Client: I want to learn what makes a nanobody better against one target, a NUDIX domain-containing protein from the Terrabacteria group. How does the starting design sit on it? Residues are numbered sequentially along each chain shown.
Target sequence: MPRVRKVYGYVTWRDRLLVFRQPDSPEAGVQVPGGTVEPGERLTAAVLRETREETGLDALVLRGYLGLREQDMRAWGAARVDRRHFYHLSLESRAPERWRHLEQHRSDGEPDPIAFELFWVRLPDAVPPLIAGMDALLRALP
Starting nanobody: QVQLVESGGGLVQVGGSLRLSCVVSGSVVGFIAMGWYRQAPGKRREMVADIKSDGSIKYAGSVKGRFTISRDNAKKTSYLQMNNVKPEDTGVYYCRLLLLRPYWGQGTQVTVSS

Predicted structure:
């Protein structure tokens, strides 16, 4: 199976972790921001870009690299292995406790009609199960 | 790695029929959830038809009884059969695949003429 380079951001604010769900697609579970590294893109640039695109947050600070995990994606419909680089990010401003964001995917700037619903969960005890092993490196958070 | 390509759009007369296709390429194993969305000029993209991961199907009220979504897992293809089309069906039709995140095709134009 092909291997795909992915980045994931554990965004923290105080003792909380930012997660999201897709209200129109509950089978997508609860996730953290992330996505595919583009050709020639540095990992740190990728995680900041993906996190901004998926959350709408601007005041993000990269805190550190948490590690690499490989994830077989067949149970989720993809015949690939994801090579996942996890980063700790922090939010340096206030955000609402819960908001919806339309991810920017279009070249013309039109918002994606499927919304992500973002919310904070208290570390470590209130983090729900994250889908597809996205919680693999939560214990590596400082 | 995963790409979606819509085809089958074009000009169709009011009351006519058209079949849209969406071919999924890349490293996929079956289909979890797929859908068709459309965007009319000056409007937001809206859901037309969805196949959920559990196989259940949902249609927008404006297309119920006229449109049918289906899929062929062997061909990695989703279809939207559009029957008895109306002027309000005019727009760009997009295929969507959900693999933990939505993936979108480039769209195919459907124009309903009188």
């Amino acid at each position: 199976m092909p291997r795909v380079r992915k980045v994931y951001g554990y965004v923290t604010w105080r003792d909380r972790l930012l997660v999201f769900r897709q209200p129109d697609s509950p089978e997508a579970g609860v996730q953290v921001p992330g996505g595919t590294v583009e050709p020639g893109e540095r990992l740190t640039a990728a995680v900041l870009r993906e996190t901004r695109e998926e959350t709408g947050l601007d005041a993000l600070v990269l805190r550190g690299y948490l590690g690499l995990r490989e994830q077989d994606m067949r149970a989720w419909g993809a015949a690939r292995v994801d090579r996942r680089h996890f980063y700790h990010l922090s939010l340096e401003s206030r955000a609402p406790e819960r908001w919806r964001h339309l991810e920017q995917h279009r070249s013309d700037g039109e918002p994606d009609p499927i919304a992500f619903e973002l919310f904070w969960v208290r570390l470590p005890d209130a983090v729900p199960p994250l889908i597809a092993g996205m919680d693999a490196l939560l214990r590596a958070l400082p | 790695q995963v790409q979606l390509v819509e085809s089958g759009g074009g000009l169709v007369q009011v009351g006519g029929s058209l079949r849209l296709s969406c071919v999924v390429s890349g490293s996929v194993v079956g289909f979890i959830a797929m859908g068709w969305y459309r965007q009319a000029p000056g409007k937001r993209r809206e859901m037309v038809a969805d196949i959920k991961s559990d196989g259940s199907i949902k249609y927008a009220g404006s297309v119920k009884g006229r449109f049918t979504i289906s899929r062929d897992n062997a061909k990695k293809t989703s279809y939207l059969q559009m029957n008895n089309v109306k002027p309000e069906d005019t727009g760009v039709y997009y295929c969507r695949l959900l693999l933990l995140r939505p993936y979108w095709g480039q769209g195919t134009q459907v124009t309903v003429s009188s």

Consultant: Two of its loops do most of the work. In CDR1, Ser27 and Val29 pair backbone to backbone with the target's Ala79 and Gly77, and Ile32 rests near that same Gly77. In CDR3, Leu98 lies against the target's Ser25 and Glu27, while Leu100 fills a greasy spot formed by Met73, Trp76 and Ile131, its backbone hydrogen-bonded to Gln22 and Gln31. Next to it, Arg101 forms a salt bridge with the target's Glu54. At the edge, the binder's Trp104 covers Asp112, Pro113 and Ile114. Nothing here comes from the bench: the structures are computed, and so is every effect on binding.

Client: The first mutant changes leucine 99 to isoleucine. The old side chain touches only the target's Gly77. Would you keep this variant or drop it?

Consultant: Keep it; binding is predicted to improve, so it becomes the working design. Ile99 reaches Ala78 as well as Gly77, and the neighboring Leu100 gains contact with the target's Ala132. The two side chains are equal in size and greasiness, so the branched shape of isoleucine probably suits this shallow surface better.

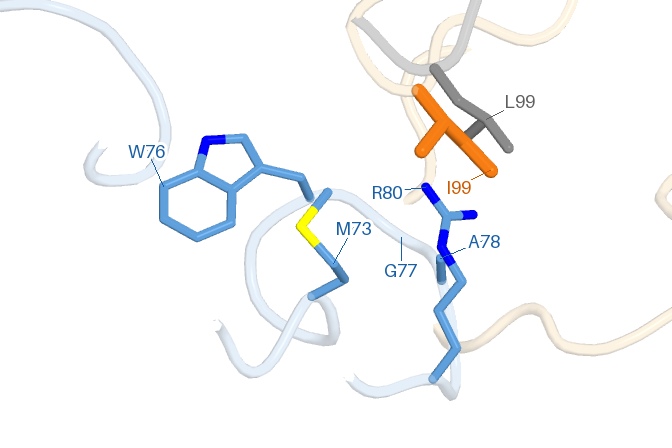
Leucine 99 to isoleucine, with the old side chain in gray, the new one in orange and the target's Met73, Trp76, Gly77, Ala78 and Arg80 in blue. Dashes in these pictures mark polar contacts in a single prediction; the text counts only contacts that most of the models share.

Client: The next mutant has two substitutions: isoleucine 99 to phenylalanine, and proline 102 to lysine. Ile99 lies on the target's Gly77 and Ala78, Pro102 on its Ile114. Is it correct to say that this variant is predicted to outperform the working design?

Consultant: Incorrect; it is predicted to bind far worse, and the working design stays. The model finds no reliable placement for it, so there are no new contacts to read. A bulky ring at 99 and a charge beside greasy Ile114 both look like poor matches, but the pair can't be separated.

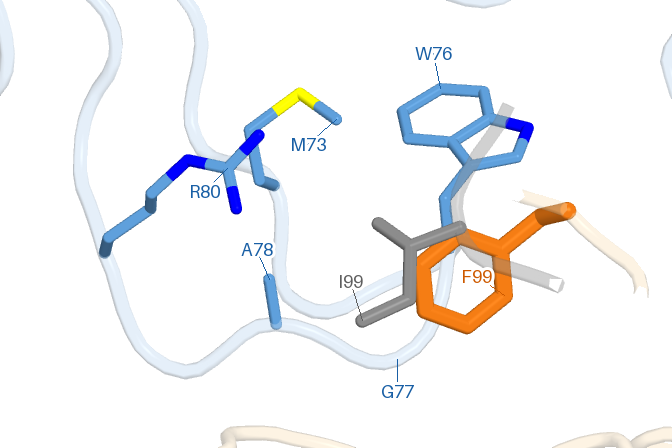
Isoleucine 99 to phenylalanine, laid onto the earlier design's pose, near the target's Met73, Trp76, Gly77, Ala78 and Arg80.

Client: Now leucine 98 becomes arginine and proline 102 becomes tryptophan. Leu98 covers the target's Ser25 and Glu27; Pro102 again meets Ile114. Is the predicted binding going down after this?

Consultant: Yes, it goes down, and by a lot; the working design is unchanged. The predicted pose can't be trusted. An arginine near Glu27 might sound attractive on charge alone, yet it doesn't rescue this mutant. Both new side chains are much larger, so crowding is a possible cause.

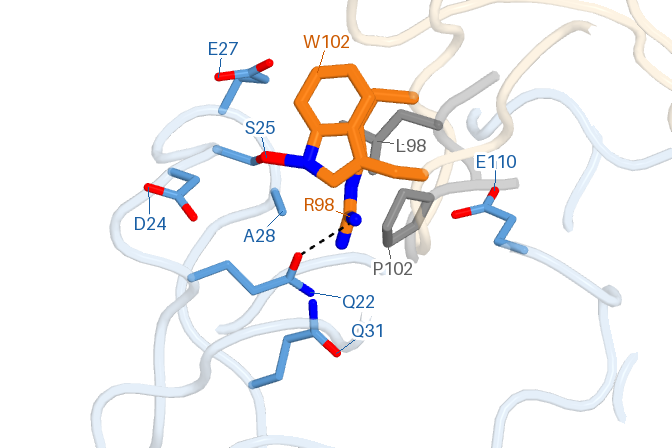
Leucine 98 to arginine and proline 102 to tryptophan, near the target's Gln22, Asp24, Ser25, Glu27, Ala28, Gln31 and Glu110.

Client: This mutant moves to CDR1: serine 27 to alanine, with valine 28 to isoleucine. Ser27 lies on the target's Ala79 and shares a backbone-to-backbone hydrogen bond with it, while Val28 only grazes Gly77 to Ala79. Keep it or drop it?

Consultant: Drop it; binding is predicted to suffer badly. Ala27 loses the hydrogen bond and makes only faint contact, and Val29 no longer reaches Ala79. Ile28 does gain contact with Gly77, but that doesn't compensate. Alanine still has a backbone, so the lost bond suggests that the loop has shifted; which substitution shifts it is unclear.

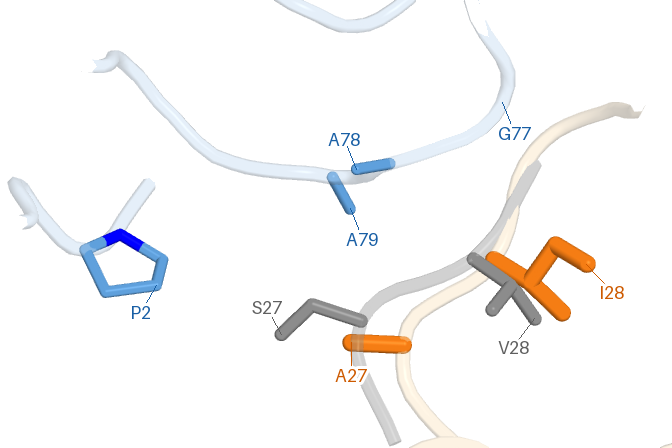
Serine 27 to alanine and valine 28 to isoleucine, near the target's Pro2, Gly77, Ala78 and Ala79.

Client: A single substitution next: leucine 100 to proline. Leu100 lies among the target's Met73, Trp76, Ile131 and Ala132, and its backbone bonds to Gln22 and Gln31. Does this variant outperform the working design in predicted binding?

Consultant: Incorrect; it is predicted to fall far behind. No dependable pose comes out. Proline is smaller and stiffens the backbone, so it probably disturbs both the greasy contact and the backbone bonds. As the only change, it carries the blame itself.

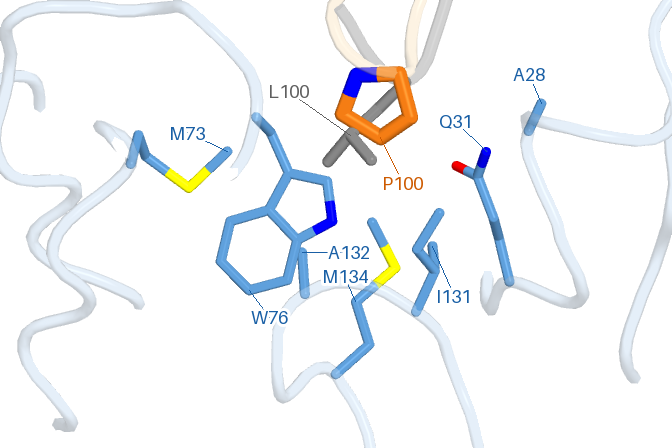
Leucine 100 to proline, near the target's Ala28, Gln31, Met73, Trp76, Ile131, Ala132 and Met134.

Client: Back to CDR1, with serine 27 to valine and valine 28 to proline. The starting contacts are the same as before: Ser27 on the target's Ala79, Val28 grazing the loop. After these substitutions, is the predicted binding going down?

Consultant: Yes, it drops sharply, and the working design remains. The model can't place this mutant with confidence. A rigid proline within a strand-like pairing is a likely problem, though greasy Val27 may contribute too.

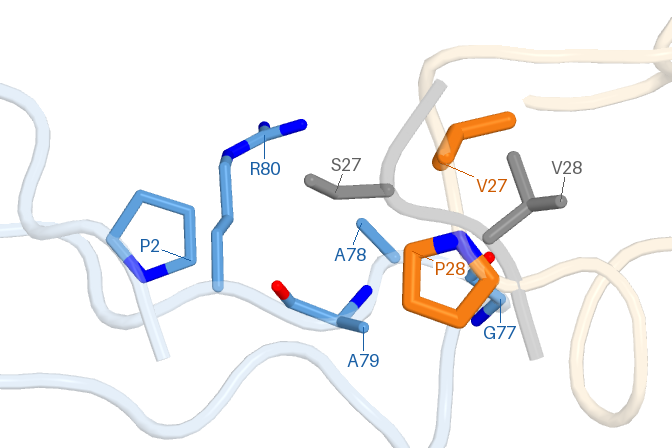
Serine 27 to valine and valine 28 to proline, laid onto the earlier design's pose, near the target's Pro2, Gly77, Ala78, Ala79 and Arg80.

Client: Now isoleucine 32 to leucine, together with isoleucine 99 to glycine. Ile32 has only a faint contact with the target's Gly77; Ile99 covers Gly77 and Ala78. Would you keep this variant?

Consultant: Drop it; the predicted loss is large. Again there is no trustworthy pose. Glycine has no side chain to cover Gly77 and Ala78, which is the more obvious weakness, but this mutant alone doesn't clear Leu32.

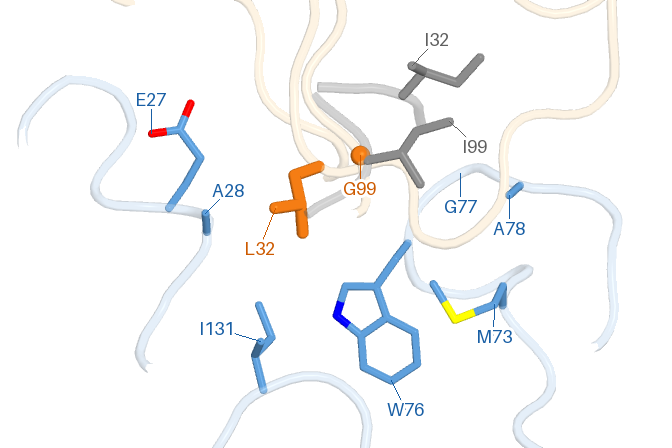
Isoleucine 32 to leucine and isoleucine 99 to glycine, laid onto the earlier design's pose, near the target's Glu27, Ala28, Met73, Trp76, Gly77, Ala78 and Ile131.

Client: Leucine 100 to phenylalanine, alone. The old residue is the one among Met73, Trp76, Ile131 and Ala132 of the target, and phenylalanine is also greasy. Is it correct that it is predicted to outperform the working design?

Consultant: Incorrect; it is predicted to do far worse. The pose is lost here too. Since greasiness is kept, the larger ring is the likely trouble: the spot seems sized for leucine.

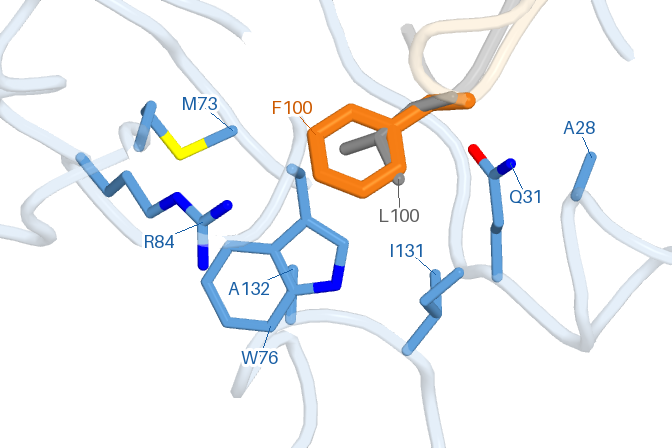
Leucine 100 to phenylalanine, near the target's Ala28, Gln31, Met73, Trp76, Arg84, Ile131 and Ala132.

Client: This mutant pairs valine 29 to serine with isoleucine 32 to leucine. Val29 touches the target's Arg74, Gly77 and Ala79 and pairs with Gly77 through the backbone; Ile32 barely meets Gly77. Does the predicted binding go down?

Consultant: No, it goes up instead, and both substitutions enter the working design. Ser29 keeps the backbone pairing and adds a side-chain hydrogen bond to the backbone of Arg74. Leu32 now lies against Glu27. Elsewhere, Gly30 pairs with Gly77, and Arg96 bonds to the backbone of Asp24. A small polar residue probably suits position 29, but the gain belongs to the pair. Leu32 is evidently tolerated in this company.

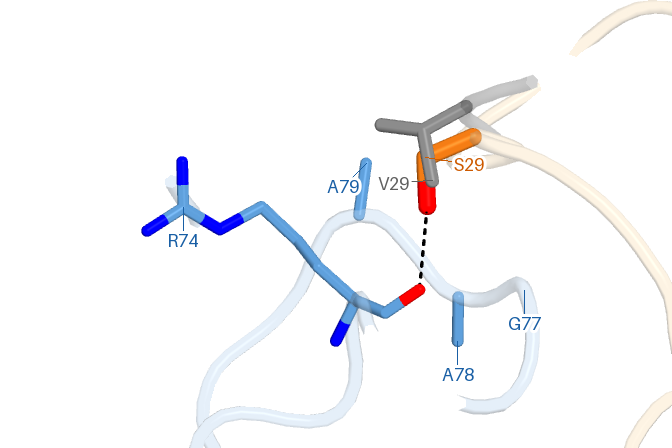
Valine 29 to serine, near the target's Arg74, Gly77, Ala78 and Ala79.

Client: From there, serine 29 to leucine and isoleucine 99 to histidine. Ser29 has the contacts you just described, and Ile99 still covers the target's Gly77 and Ala78. Keep or drop?

Consultant: Drop it; binding is predicted to be far weaker. Leu29 touches Ala79 but loses both hydrogen bonds, and His99 only skims Met73, Trp76, Ala78 and Arg80. Ser27 also lets go of Ala79, and Arg96 loses Asp24. New contacts from Leu32 to Trp76, and from Arg101 to Phe20 and Gln31, don't make up for it. Leucine can't replace serine's side-chain hydrogen bond, which may be part of the cause.

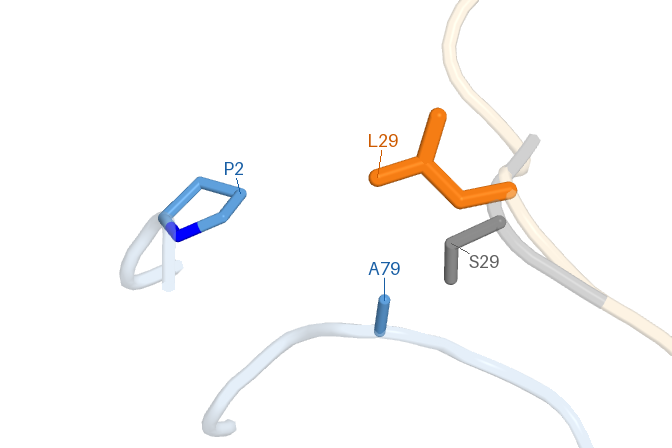
Serine 29 to leucine, with the old binder laid onto the new pose, near the target's Pro2 and Ala79.

Client: Serine 29 to asparagine, then, with tyrosine 103 to phenylalanine. Tyr103 lies against the target's Glu110. Is this variant predicted to outperform the working design?

Consultant: Incorrect; it is predicted to underperform, plainly though not drastically. Asn29 keeps the backbone pairing with Gly77 and touches Arg74 and Ala79, but the side-chain bond to Arg74's backbone is gone. Phe103 meets Asp108 and Glu110, and Ile99 loses Ala78. Phenylalanine lacks tyrosine's hydroxyl, perhaps a disadvantage beside two acids, but the shares of the two substitutions remain unknown.

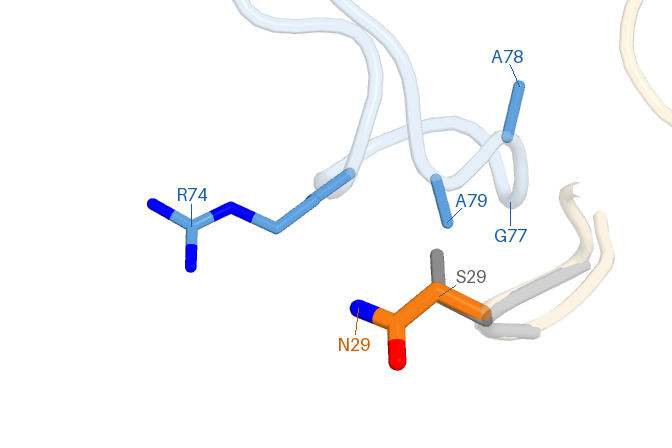
Serine 29 to asparagine, near the target's Arg74, Gly77, Ala78 and Ala79.

Client: The next one touches charges: lysine 52 to asparagine and arginine 101 to histidine. Lys52 forms a salt bridge with the target's Glu27; Arg101 bridges to Glu54 and Glu103 and lies on Ile114. Is the predicted binding going down?

Consultant: Yes, it goes down steeply, so the working design stands. No firm pose survives. Asparagine is neutral and histidine mostly so, which probably leaves the target's acids without partners. Which loss matters more can't be told.

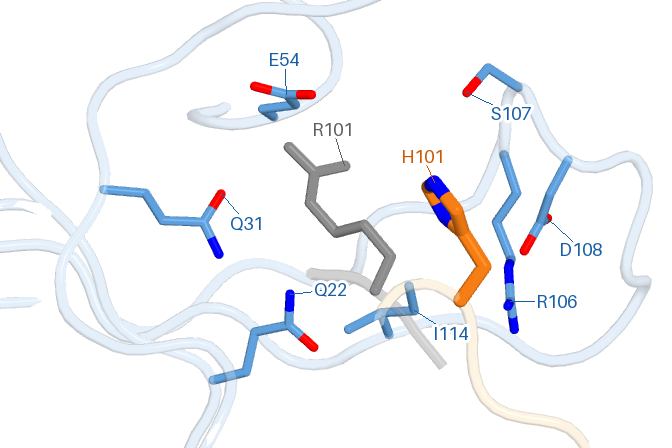
Arginine 101 to histidine, near the target's Gln22, Gln31, Glu54, Arg106, Ser107, Asp108 and Ile114.

Client: Now serine 27 to asparagine and serine 53 to asparagine. Ser27 has its backbone bond and contact with the target's Ala79; Ser53 has no lasting contact with the target. Keep it or drop it?

Consultant: Keep it; binding is predicted to improve, and both substitutions join the working design. Asn27 retains the bond to Ala79 and also touches Pro2, probably because it is longer than serine while still polar. Asn53 still has no steady contact, so the visible change is at 27, though the pair isn't tested apart.

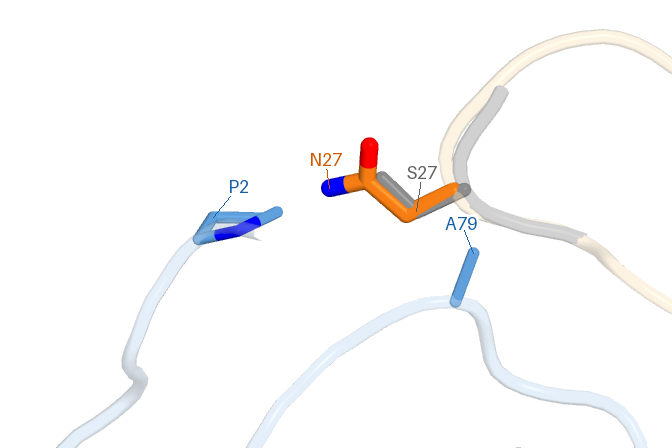
Serine 27 to asparagine, near the target's Pro2 and Ala79.

Client: Leucine 98 to tyrosine with leucine 100 to glutamate. Leu98 covers the target's Ser25, Glu27 and Ala28; Leu100 keeps its greasy spot and backbone bonds. Is this predicted to outperform the working design?

Consultant: Incorrect; it is predicted to be far worse. The model offers no believable pose. Glutamate puts a charge where the target offers Met73, Trp76 and Ile131, a likely mismatch; the effect of Tyr98 stays hidden behind it.

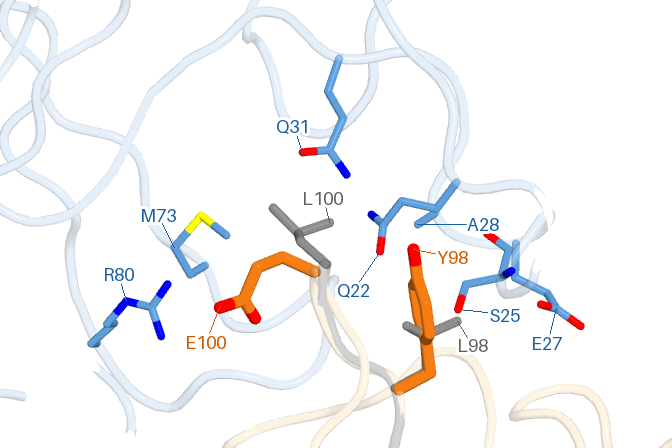
Leucine 98 to tyrosine and leucine 100 to glutamate, laid onto the earlier design's pose, near the target's Gln22, Ser25, Glu27, Ala28, Gln31, Met73 and Arg80.

Client: And serine 29 to lysine with aspartate 50 to leucine? Ser29 pairs with the target's Gly77 and touches Ala79, while Asp50 sits close to Glu27, a like charge. Is the predicted binding going down?

Consultant: Yes, it falls heavily, and the working design is kept. The pose is no longer reliable. Removing an acid near Glu27 should ease repulsion, so the contacts don't explain the whole result. Lys29 is long and charged where a small residue fits, which may be the larger fault.

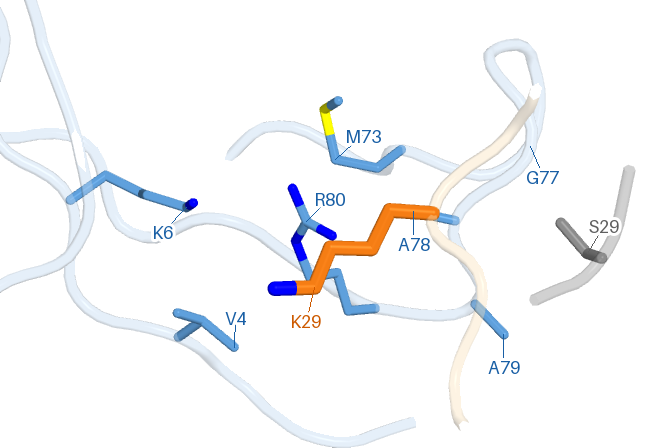
Serine 29 to lysine, laid onto the earlier design's pose, near the target's Val4, Lys6, Met73, Gly77, Ala78, Ala79 and Arg80.

Client: Which design is the best overall, then?

Consultant: The working design as it now stands, with Asn27, Ser29, Leu32, Asn53 and Ile99. It is predicted to bind far better than the starting one, with a confident interface.
Final nanobody: QVQLVESGGGLVQVGGSLRLSCVVSGNVSGFLAMGWYRQAPGKRREMVADIKNDGSIKYAGSVKGRFTISRDNAKKTSYLQMNNVKPEDTGVYYCRLLILRPYWGQGTQVTVSS

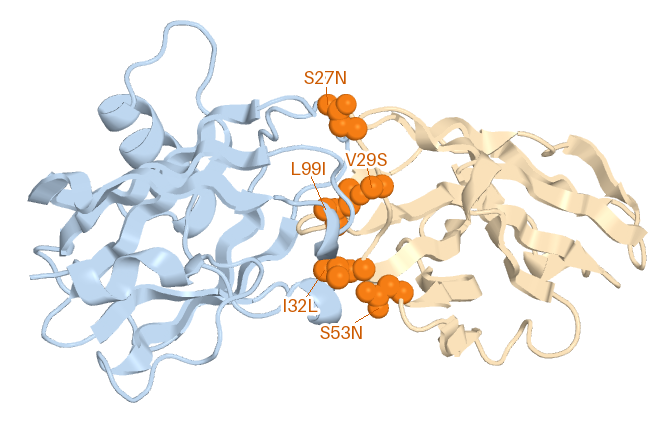
The whole final complex, with the target in pale blue, the binder in pale orange and the side chains that differ from the start as orange spheres.

Client: So what does this target want from a binder?

Consultant: The predictions favor a leucine at 100 above all. Proline and phenylalanine each fail there alone, and glutamate fails in a pair, so the spot around Met73, Trp76 and Ile131 seems to want that size and no charge. At 99, isoleucine beats leucine on its own, while phenylalanine, glycine and histidine appear only in losing pairs.

Along the target's Gly77 to Ala79, CDR1 should keep its backbone pairing. Asparagine at 27 and serine at 29 look favorable; leucine, asparagine and lysine at 29 all sit in weaker mutants. Position 28 is best left as valine, since both of its changes come in losing pairs.

For the target's acids, keep Lys52 facing Glu27 and Arg101 facing Glu54 and Glu103, though these two are only tested together. Leu98 and Pro102 also seem worth keeping, with the same doubt about paired changes. In short, the predictions favor snug greasy side chains in the center, small polar ones along the CDR1 edge and positive charge opposite the acids, and they advise against bulk, proline or misplaced charge in the tight spots.